The target was a rhodanese domain-containing protein from Gordonia amarae.

Target sequence: MTAVLSTVRVSTTSDLRISVLVSEYAGLTADGVIAVDMRSQHQRDVQGVLPGALAVDAGDVLDRLTPGTRESLRVASPEARWVLISDDGHDAEWLAWHLQARGISGATFLVGGFAALHAARVRAPLDSGELATISAH

Starting minibinder sequence: EEELAKFSEEEREELAKFFEEYLRELRKAKRKGFKSLSKSERKKILRKIQSKFFRRVLSLISKTHSQEAIRAFFAVLIALMDKAWEALERED

Structure prediction before any mutation:
């Protein structure tokens, strides 16, 4: 399978990205990148949910994002683009690499994770009510 | 093996140590009655062992190697991990 990834793409691996900065997050999700909140339910309960993101516990990420299985998310297609969000980015980082190694070339991770998004949200003024959910799009 | 040629001898030695520890943790889980657990419980244990292993790997290589090298190496690691898991499953 892994050799197939490098063969099928034909393109260079330099076209692939692995990381997403907080400054890029809103634009990418507005452009169709699917945000996946892989924090535990306890963390979501304590720190709050991430609006517009699919909640998929870290242990299920590989199964749910891989297309064509019984456990696959409906939106999990070979062309899907993902940004994984863990608490501080570290768990998301290795899962993004793991997904890419299995042929899911659109998998990325958010640098700094939920903590970085939360810090940016606290200091940014909001135009309230305007961020419609983007997880279904 | 080709992907490993891009790593230093010291890096290869450390990576081998991390993988040996990973295998040791898998065998330990199996001895503790891994098969008597539900699929969900087994997956949770495997995730913890994998997380520990991969964090060490990324800490070692992520700032000194290209994304292409890291991606290629993960493909090798994933294949080795899949084979190790299959072997453990067969022993029962």
């Amino acid at each position: 399978m892994t050799a197939v990834l490098s063969t099928v793409r034909v393109s260079t691996t330099s076209d692939l990205r692995i990381s997403v900065l907080v400054s890029e997050y809103a634009g990418l999700t507005a452009d169709g990148v699917i945000a996946v909140d892989m924090r535990s339910q306890h963390q979501r309960d304590v720190q709050g949910v991430l609006p517009g993101a699919l909640a998929v516990d870290a242990g299920d990420v590989l199964d749910r994002l891989t297309p064509g299985t019984r456990e696959s998310l409906r939106v999990a297609s070979p062309e899907a683009r993902w940004v994984l969000i863990s608490d501080d980015g570290h768990d998301a980082e290795w899962l993004a690499w793991h997904l890419q190694a299995r042929g899911i070339s659109g998998a990325t991770f958010l640098v700094g994770g939920f903590a970085a998004l939360h810090a940016a949200r606290v200091r940014a003024p909001l135009d309230s009510g305007e961020l419609a959910t983007i997880s279904a799009h | 093996e080709e992907e490993l040629a891009k790593f230093s001898e010291e890096e290869r030695e450390e990576l081998a140590k991390f993988f040996e520890e990973y295998l040791r943790e898998l065998r330990k889980a199996k001895r503790k009655g891994f098969k008597s657990l539900s699929k969900s419980e087994r997956k949770k244990i495997l995730r913890k062992i994998q997380s520990k292993f991969f964090r060490r790997v990324l800490s070692l290589i992520s700032k000194t190697h290209s994304q292409e090298a890291i991606r290629a190496f993960f493909a090798v690691l994933i294949a080795l991990m899949d084979k190790a898991w299959e072997a453990l499953e067969r022993e029962d």

All structures and binding outcomes here were predicted by a model, not measured.

The first step changed the binder's S to W at position 51, R to Q at position 55 and L to H at position 58. The variant was predicted to bind less tightly than the starting design, which remained the running best. All three positions lay on binder helix 2, where S51 had hydrogen-bonded to target D91, R55 had formed a salt bridge with it, and L58 had rested against target E93, W94 and W97. The model could not place the variant reliably, so losing those contacts was only a plausible cause.

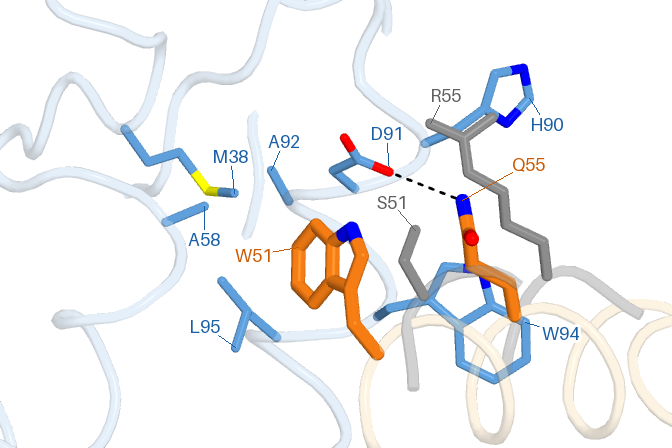
S to W at position 51 and R to Q at position 55 near target H90, D91 and W94, with old side chains gray, new ones orange and target residues blue. Throughout, dashed lines are the polar contacts of just the one model drawn; the text goes by what most predictions agree on, which may be fewer bonds.

Next came K to H at position 43, L to I at position 58 and A to R at position 75. In the model, this was an affinity-neutral change, and it was not kept. Binder H43 gave up the lysine's salt bridge to target D63, while R75 made fuller contact with target A101. Isoleucine at 58 touched the same residues as leucine. A loss and a gain may have cancelled.

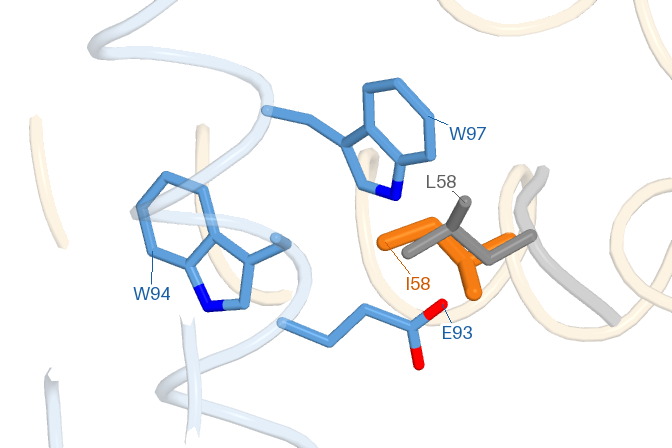
L to I at position 58, beside target E93, W94 and W97.

The third step combined A to E at position 16 with R to F at position 47. The predicted result was a large gain in binding, making this the running best. Binder E16, on helix 1, had no lasting contact with the target. On helix 2, however, where arginine had touched only target G59, F47 nestled among target A58, G59, D91, W94 and L95. An aromatic ring suits such a largely nonpolar patch, so F47 was the likelier contributor, though it was not tested alone.

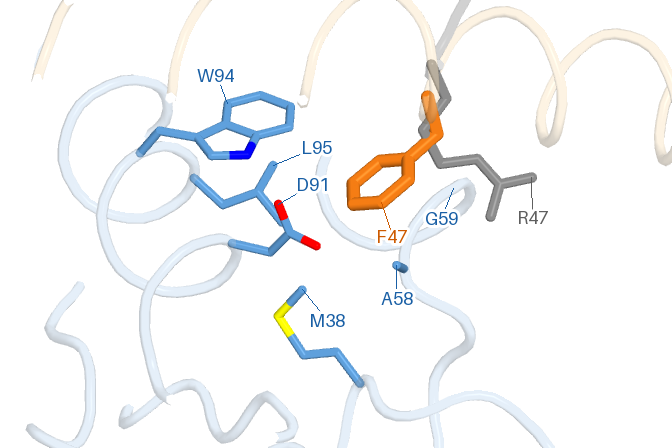
R to F at position 47, among target A58, G59, D91, W94 and L95.

With S to T at position 51 and E to L at position 68, the binder was expected to attach less firmly than the running best. Threonine kept a hydroxyl at 51, but its hydrogen bond went to target W94 instead of D91, perhaps because the added methyl group altered its orientation. Binder L68, on helix 3, only grazed target V10 and T12, offering little in return.

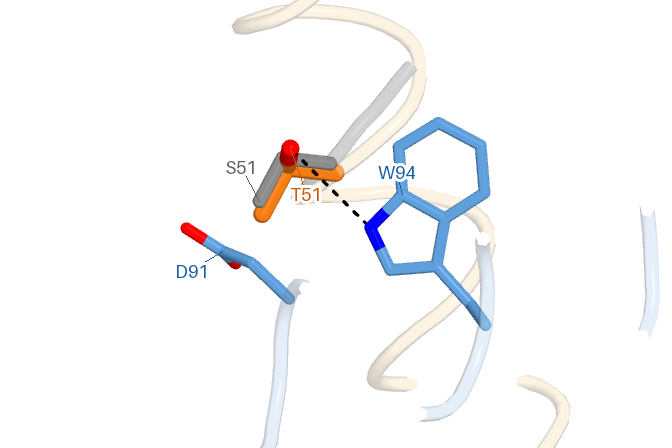
S to T at position 51, next to target D91 and W94.

The fifth step tried Q to I at position 50 and S to E at position 51; binding dropped sharply, according to the model. Both new side chains still touched target W94, but binder E51 put a negative charge beside target D91, where serine had offered a hydrogen bond. The binder shifted, and its F47 lost touch with target D91 and L95. Repulsion between the carboxylates was a likely cause.

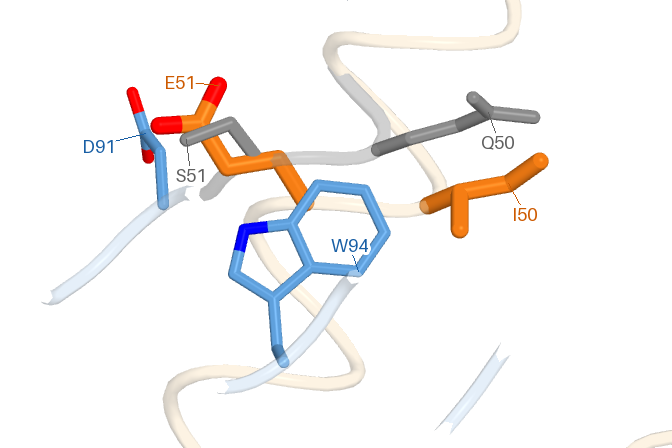
S to E at position 51 and Q to I at position 50, with target D91 and W94.

A variant with K to E at position 39 and F to L at position 47 was predicted to bind far less tightly than the running best. Reversing the charge at 39 removed a salt bridge to target E71. The smaller leucine at 47 still reached target A58, D91 and L95, but not G59 or W94. The binder also moved, breaking the salt bridges from its R55 to target D88 and D91. Either mutation could have been responsible.

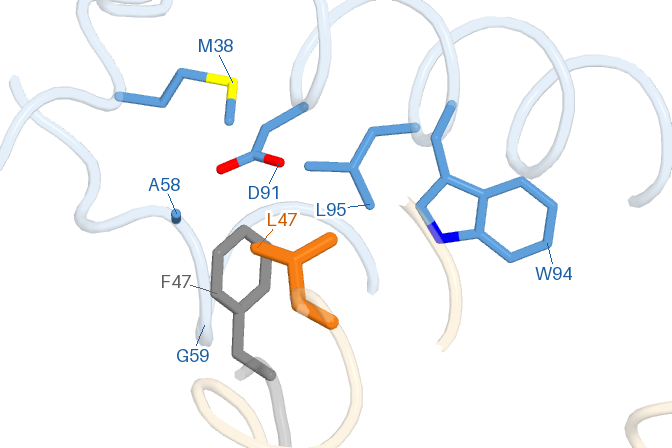
F to L at position 47, amid target A58, G59, D91, W94 and L95.

The seventh step paired L to R at position 58 with F to Y at position 74. Computed affinity was about the same, and the running best stood. Binder R58 traded leucine's contacts with target W94 and W97 for a salt bridge to target E93. Binder Y74 stayed against target W97 but let go of W94 and H98. The new charge pair, along with added packing by binder F54 and I78, may have offset the losses.

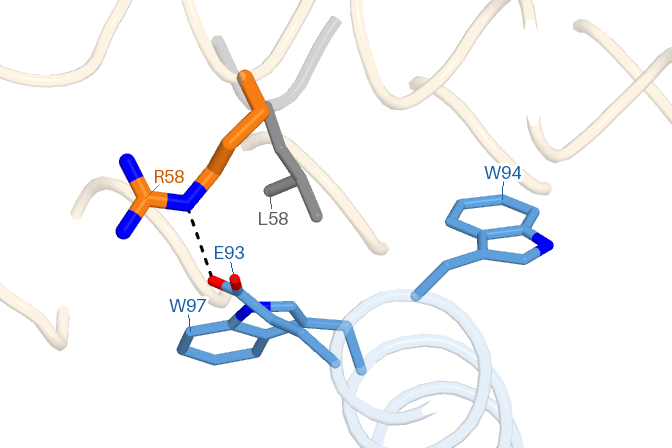
L to R at position 58, alongside target E93, W94 and W97.

For F to E at position 47 together with I to L at position 70, the model's call was a large loss of binding. Binder F47 had filled the patch around target A58, W94 and L95, and binder I70 had leaned on target W97. No dependable structure emerged for the variant, although the cost of putting a carboxylate in a mostly nonpolar site beside target D91 offered a reasonable explanation.

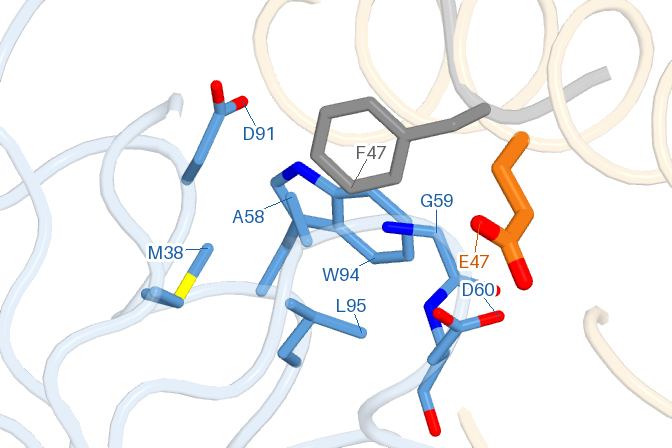
F to E at position 47, with the variant overlaid on the earlier design's pose near target A58, D91, W94 and L95.

Carrying K to R at position 39 and F to M at position 54, the binder was predicted to attach more firmly, and both mutations joined the running best. Lysine at 39 had paired with target E71, whereas arginine, with its broad charged tip, bridged to target D63 as well. Binder M54 lay against target W94 as phenylalanine had, and binder D82 picked up a salt bridge to target R102. Better charge pairing may have helped, but the mutations' effects could not be separated.

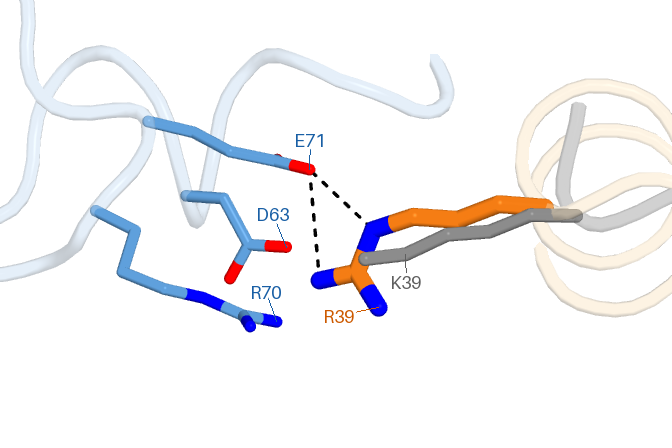
K to R at position 39, near target D63, R70 and E71.

The tenth step tried S to R at position 51, R to Y at position 55 and R to I at position 71; modelled binding fell steeply. Binder R51 formed a salt bridge with target D91, but Y55 surrendered those to target D88 and D91 and simply rested on H90. On helix 3, binder I71 touched target W97, Q100 and A101, yet lost arginine's contact with L16 and its hydrogen bond to Q100. The new contacts apparently could not replace the old polar ones.

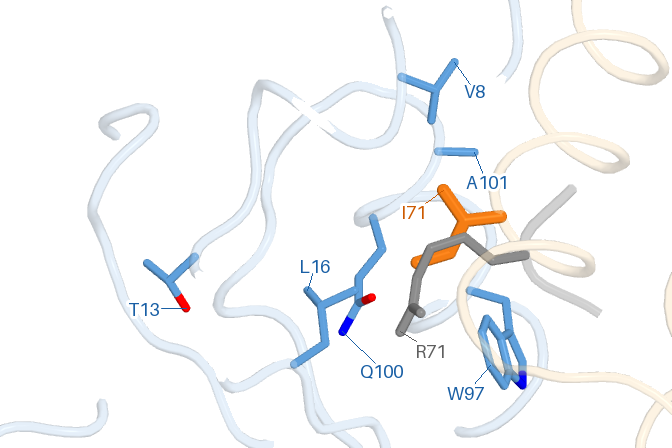
R to I at position 71, with target L16, W97, Q100 and A101.

The next variant, with M to L at position 54 and L to E at position 58, was predicted to bind much less tightly than the running best. Binder L54 preserved the contact with target W94. Binder E58 lost target W94 and W97 and sat close to the like-charged target E93. Since isoleucine and arginine at 58 had both appeared in neutral variants, the negative charge looked like the main problem.

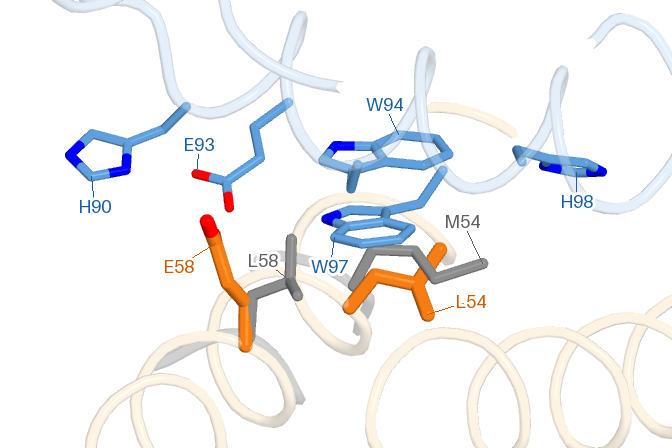
L to E at position 58 and M to L at position 54, by target E93, W94 and W97.

The twelfth step introduced F to Y at position 47, R to Y at position 55 and R to Q at position 71. This change greatly reduced predicted affinity. The binder settled differently, with its Y47 leaving the phenylalanine's patch to touch target L62 and hydrogen-bond to D63. Binder Y55 lost the salt bridges to target D88 and D91, and binder Q71 merely brushed target S11. The patch may not have accommodated a hydroxyl, but removing both arginines could have mattered as much.

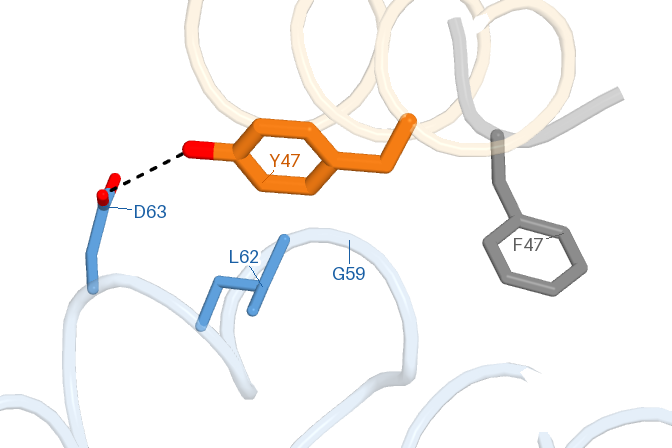
F to Y at position 47, with the old binder overlaid on the new pose near target G59, L62 and D63.

For K to N at position 43 with I to L at position 78, the prediction was a large loss of binding. In the running best, binder K43 formed salt bridges with an acidic cluster of target D60, D63 and E71. Neutral asparagine managed only a hydrogen bond to D60 and contact with G59. Binder L78 retained isoleucine's neighbours, target H98, A101 and R102, although the nearby salt bridge from binder D82 disappeared. The missing charge at 43 was a suspect, but histidine there had been tolerated in an earlier design, so context probably mattered.

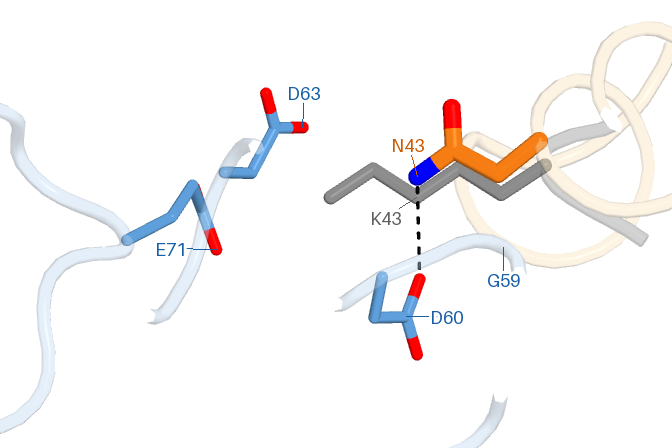
K to N at position 43, facing target G59, D60, D63 and E71.

With E to H at position 3, L to A at position 4 and R to K at position 12, the binder was expected to attach more firmly, and this became the running best. None of these positions had consistently touched the target before. Now the binder's N-terminal segment ran alongside a target strand, with backbone hydrogen bonds joining binder E1, H3 and A5 to target T12, V10 and V8, respectively. Binder K12, on helix 1, lay against target T2 and L5, while binder A4 made only glancing contact. This extension of the interface probably explained the gain, though which mutation enabled it was unclear.

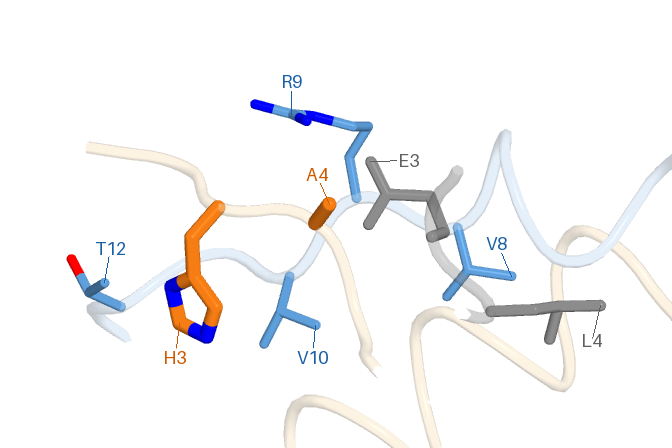
E to H at position 3 and L to A at position 4, with the old binder overlaid on the new pose beside target V8, R9, V10 and T12.

The fifteenth step tried E to D at position 16, I to L at position 70 and R to K at position 71; binding dropped in the model. Binder E16 had by now engaged target M1 and T2, and the shorter aspartate lost the hydrogen bond to the M1 backbone. Binder L70 still met target W97. Binder K71 stayed against target L16 and W97 but lacked arginine's hydrogen bonds to S14 and Q100. Conserving charge, it seemed, did not make up for lost reach and hydrogen bonding.

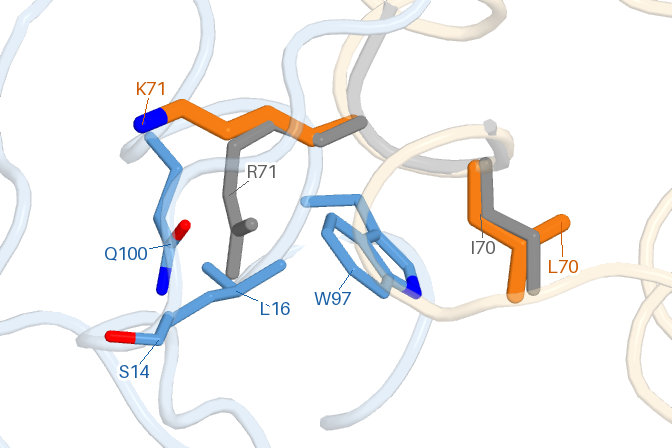
R to K at position 71 and I to L at position 70, with target S14, L16, W97 and Q100.

A variant with L to I at position 15 and A to M at position 72 was predicted to bind less tightly than the running best. Binder L15 had touched target L5, and binder A72 had touched target V10, but neither replacement held a contact. The backbone hydrogen bonds from binder E1 and H3 also vanished. One reading was that bulky methionine left too little room for the target strand to lie in place.

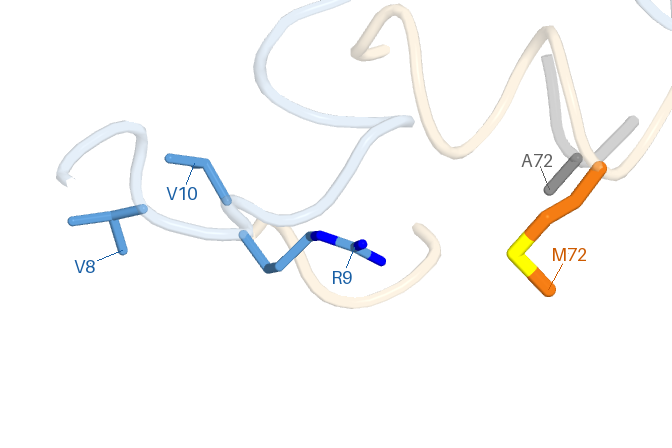
A to M at position 72, near target V8, R9 and V10.

The seventeenth step made I to V at position 78 and L to V at position 80, both on binder helix 3. The model treated this as an affinity-neutral change, and it was not carried forward. Binder V78 still reached target H98, A101 and R102, while position 80 swapped target M1 for V4. Smaller nonpolar side chains appeared adequate here.

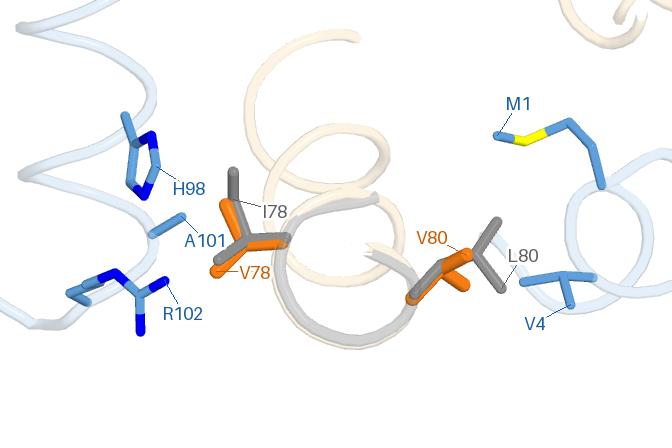
I to V at position 78 and L to V at position 80, with target M1, V4, H98, A101 and R102.

For E to Y at position 1, K to E at position 43 and E to L at position 68, the computed call was a large loss of binding. Binder Y1 no longer held target T12 through its backbone, and binder L68 lost glutamate's contact with target S14. Binder E43 placed a negative charge near target D60 and D63, turning attraction into repulsion, which probably accounted for some of the damage.

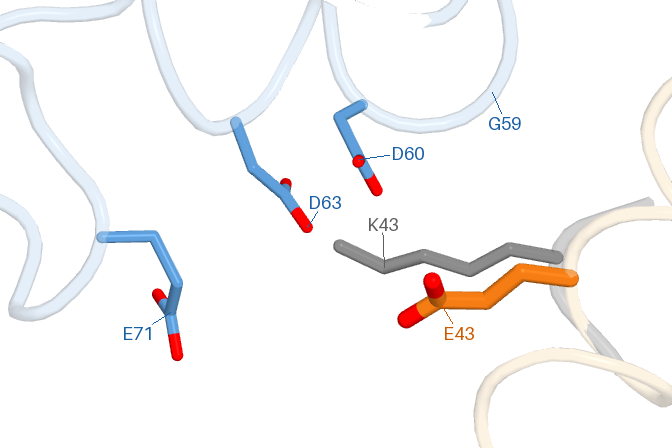
K to E at position 43, beside target G59, D60, D63 and E71.

The best design overall came from the fourteenth step and was predicted to bind far better than the start, with a confidently modelled interface. Its new residues were H3, A4, K12, E16, R39, F47 and M54.

Final sequence: EEHAAKFSEEEKEELEKFFEEYLRELRKAKRKGFKSLSRSERKKILFKIQSKFMRRVLSLISKTHSQEAIRAFFAVLIALMDKAWEALERED

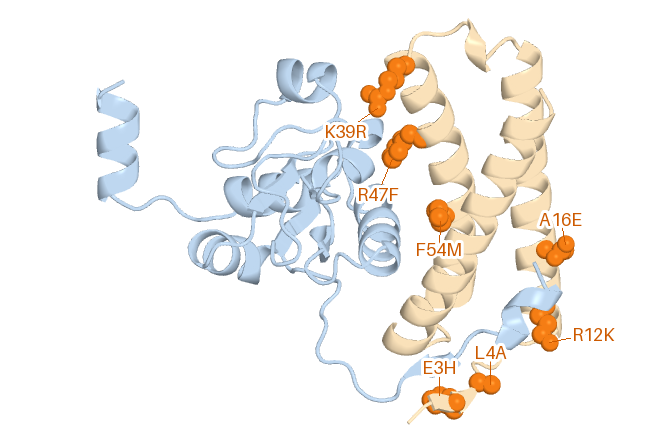
The whole final complex, with the target pale blue, the binder pale orange and side chains that differ from the start as orange spheres.

The predictions favored a nonpolar centre over the target helix bearing W94 and W97. That meant phenylalanine at binder position 47, supported by M54, L58, I70, F74 and an aliphatic residue such as isoleucine or valine at 78. Variants with leucine, glutamate or tyrosine at 47 all fared much worse, though each carried other mutations.

Around that centre, they favored positive side chains at binder positions 39 and 43 for the target's D60, D63 and E71 cluster, arginine at 55 for target D88 and D91, and a small hydrogen-bonding serine at 51. Arginine at 71 supplied both packing and hydrogen bonds, and binder D82 complemented target R102. The clearest thing to avoid was an acid facing the target's acids: every variant with glutamate at binder position 39, 43, 47, 51 or 58 suffered a large predicted loss.

Finally, the predictions favored a binder N-terminus able to pair its backbone with target V8 through T12, as it did once H3, A4 and K12 were present. Binder L15, E16 and a small A72 helped line this part of the interface, and variants that loosened its hydrogen bonds were predicted to bind more weakly.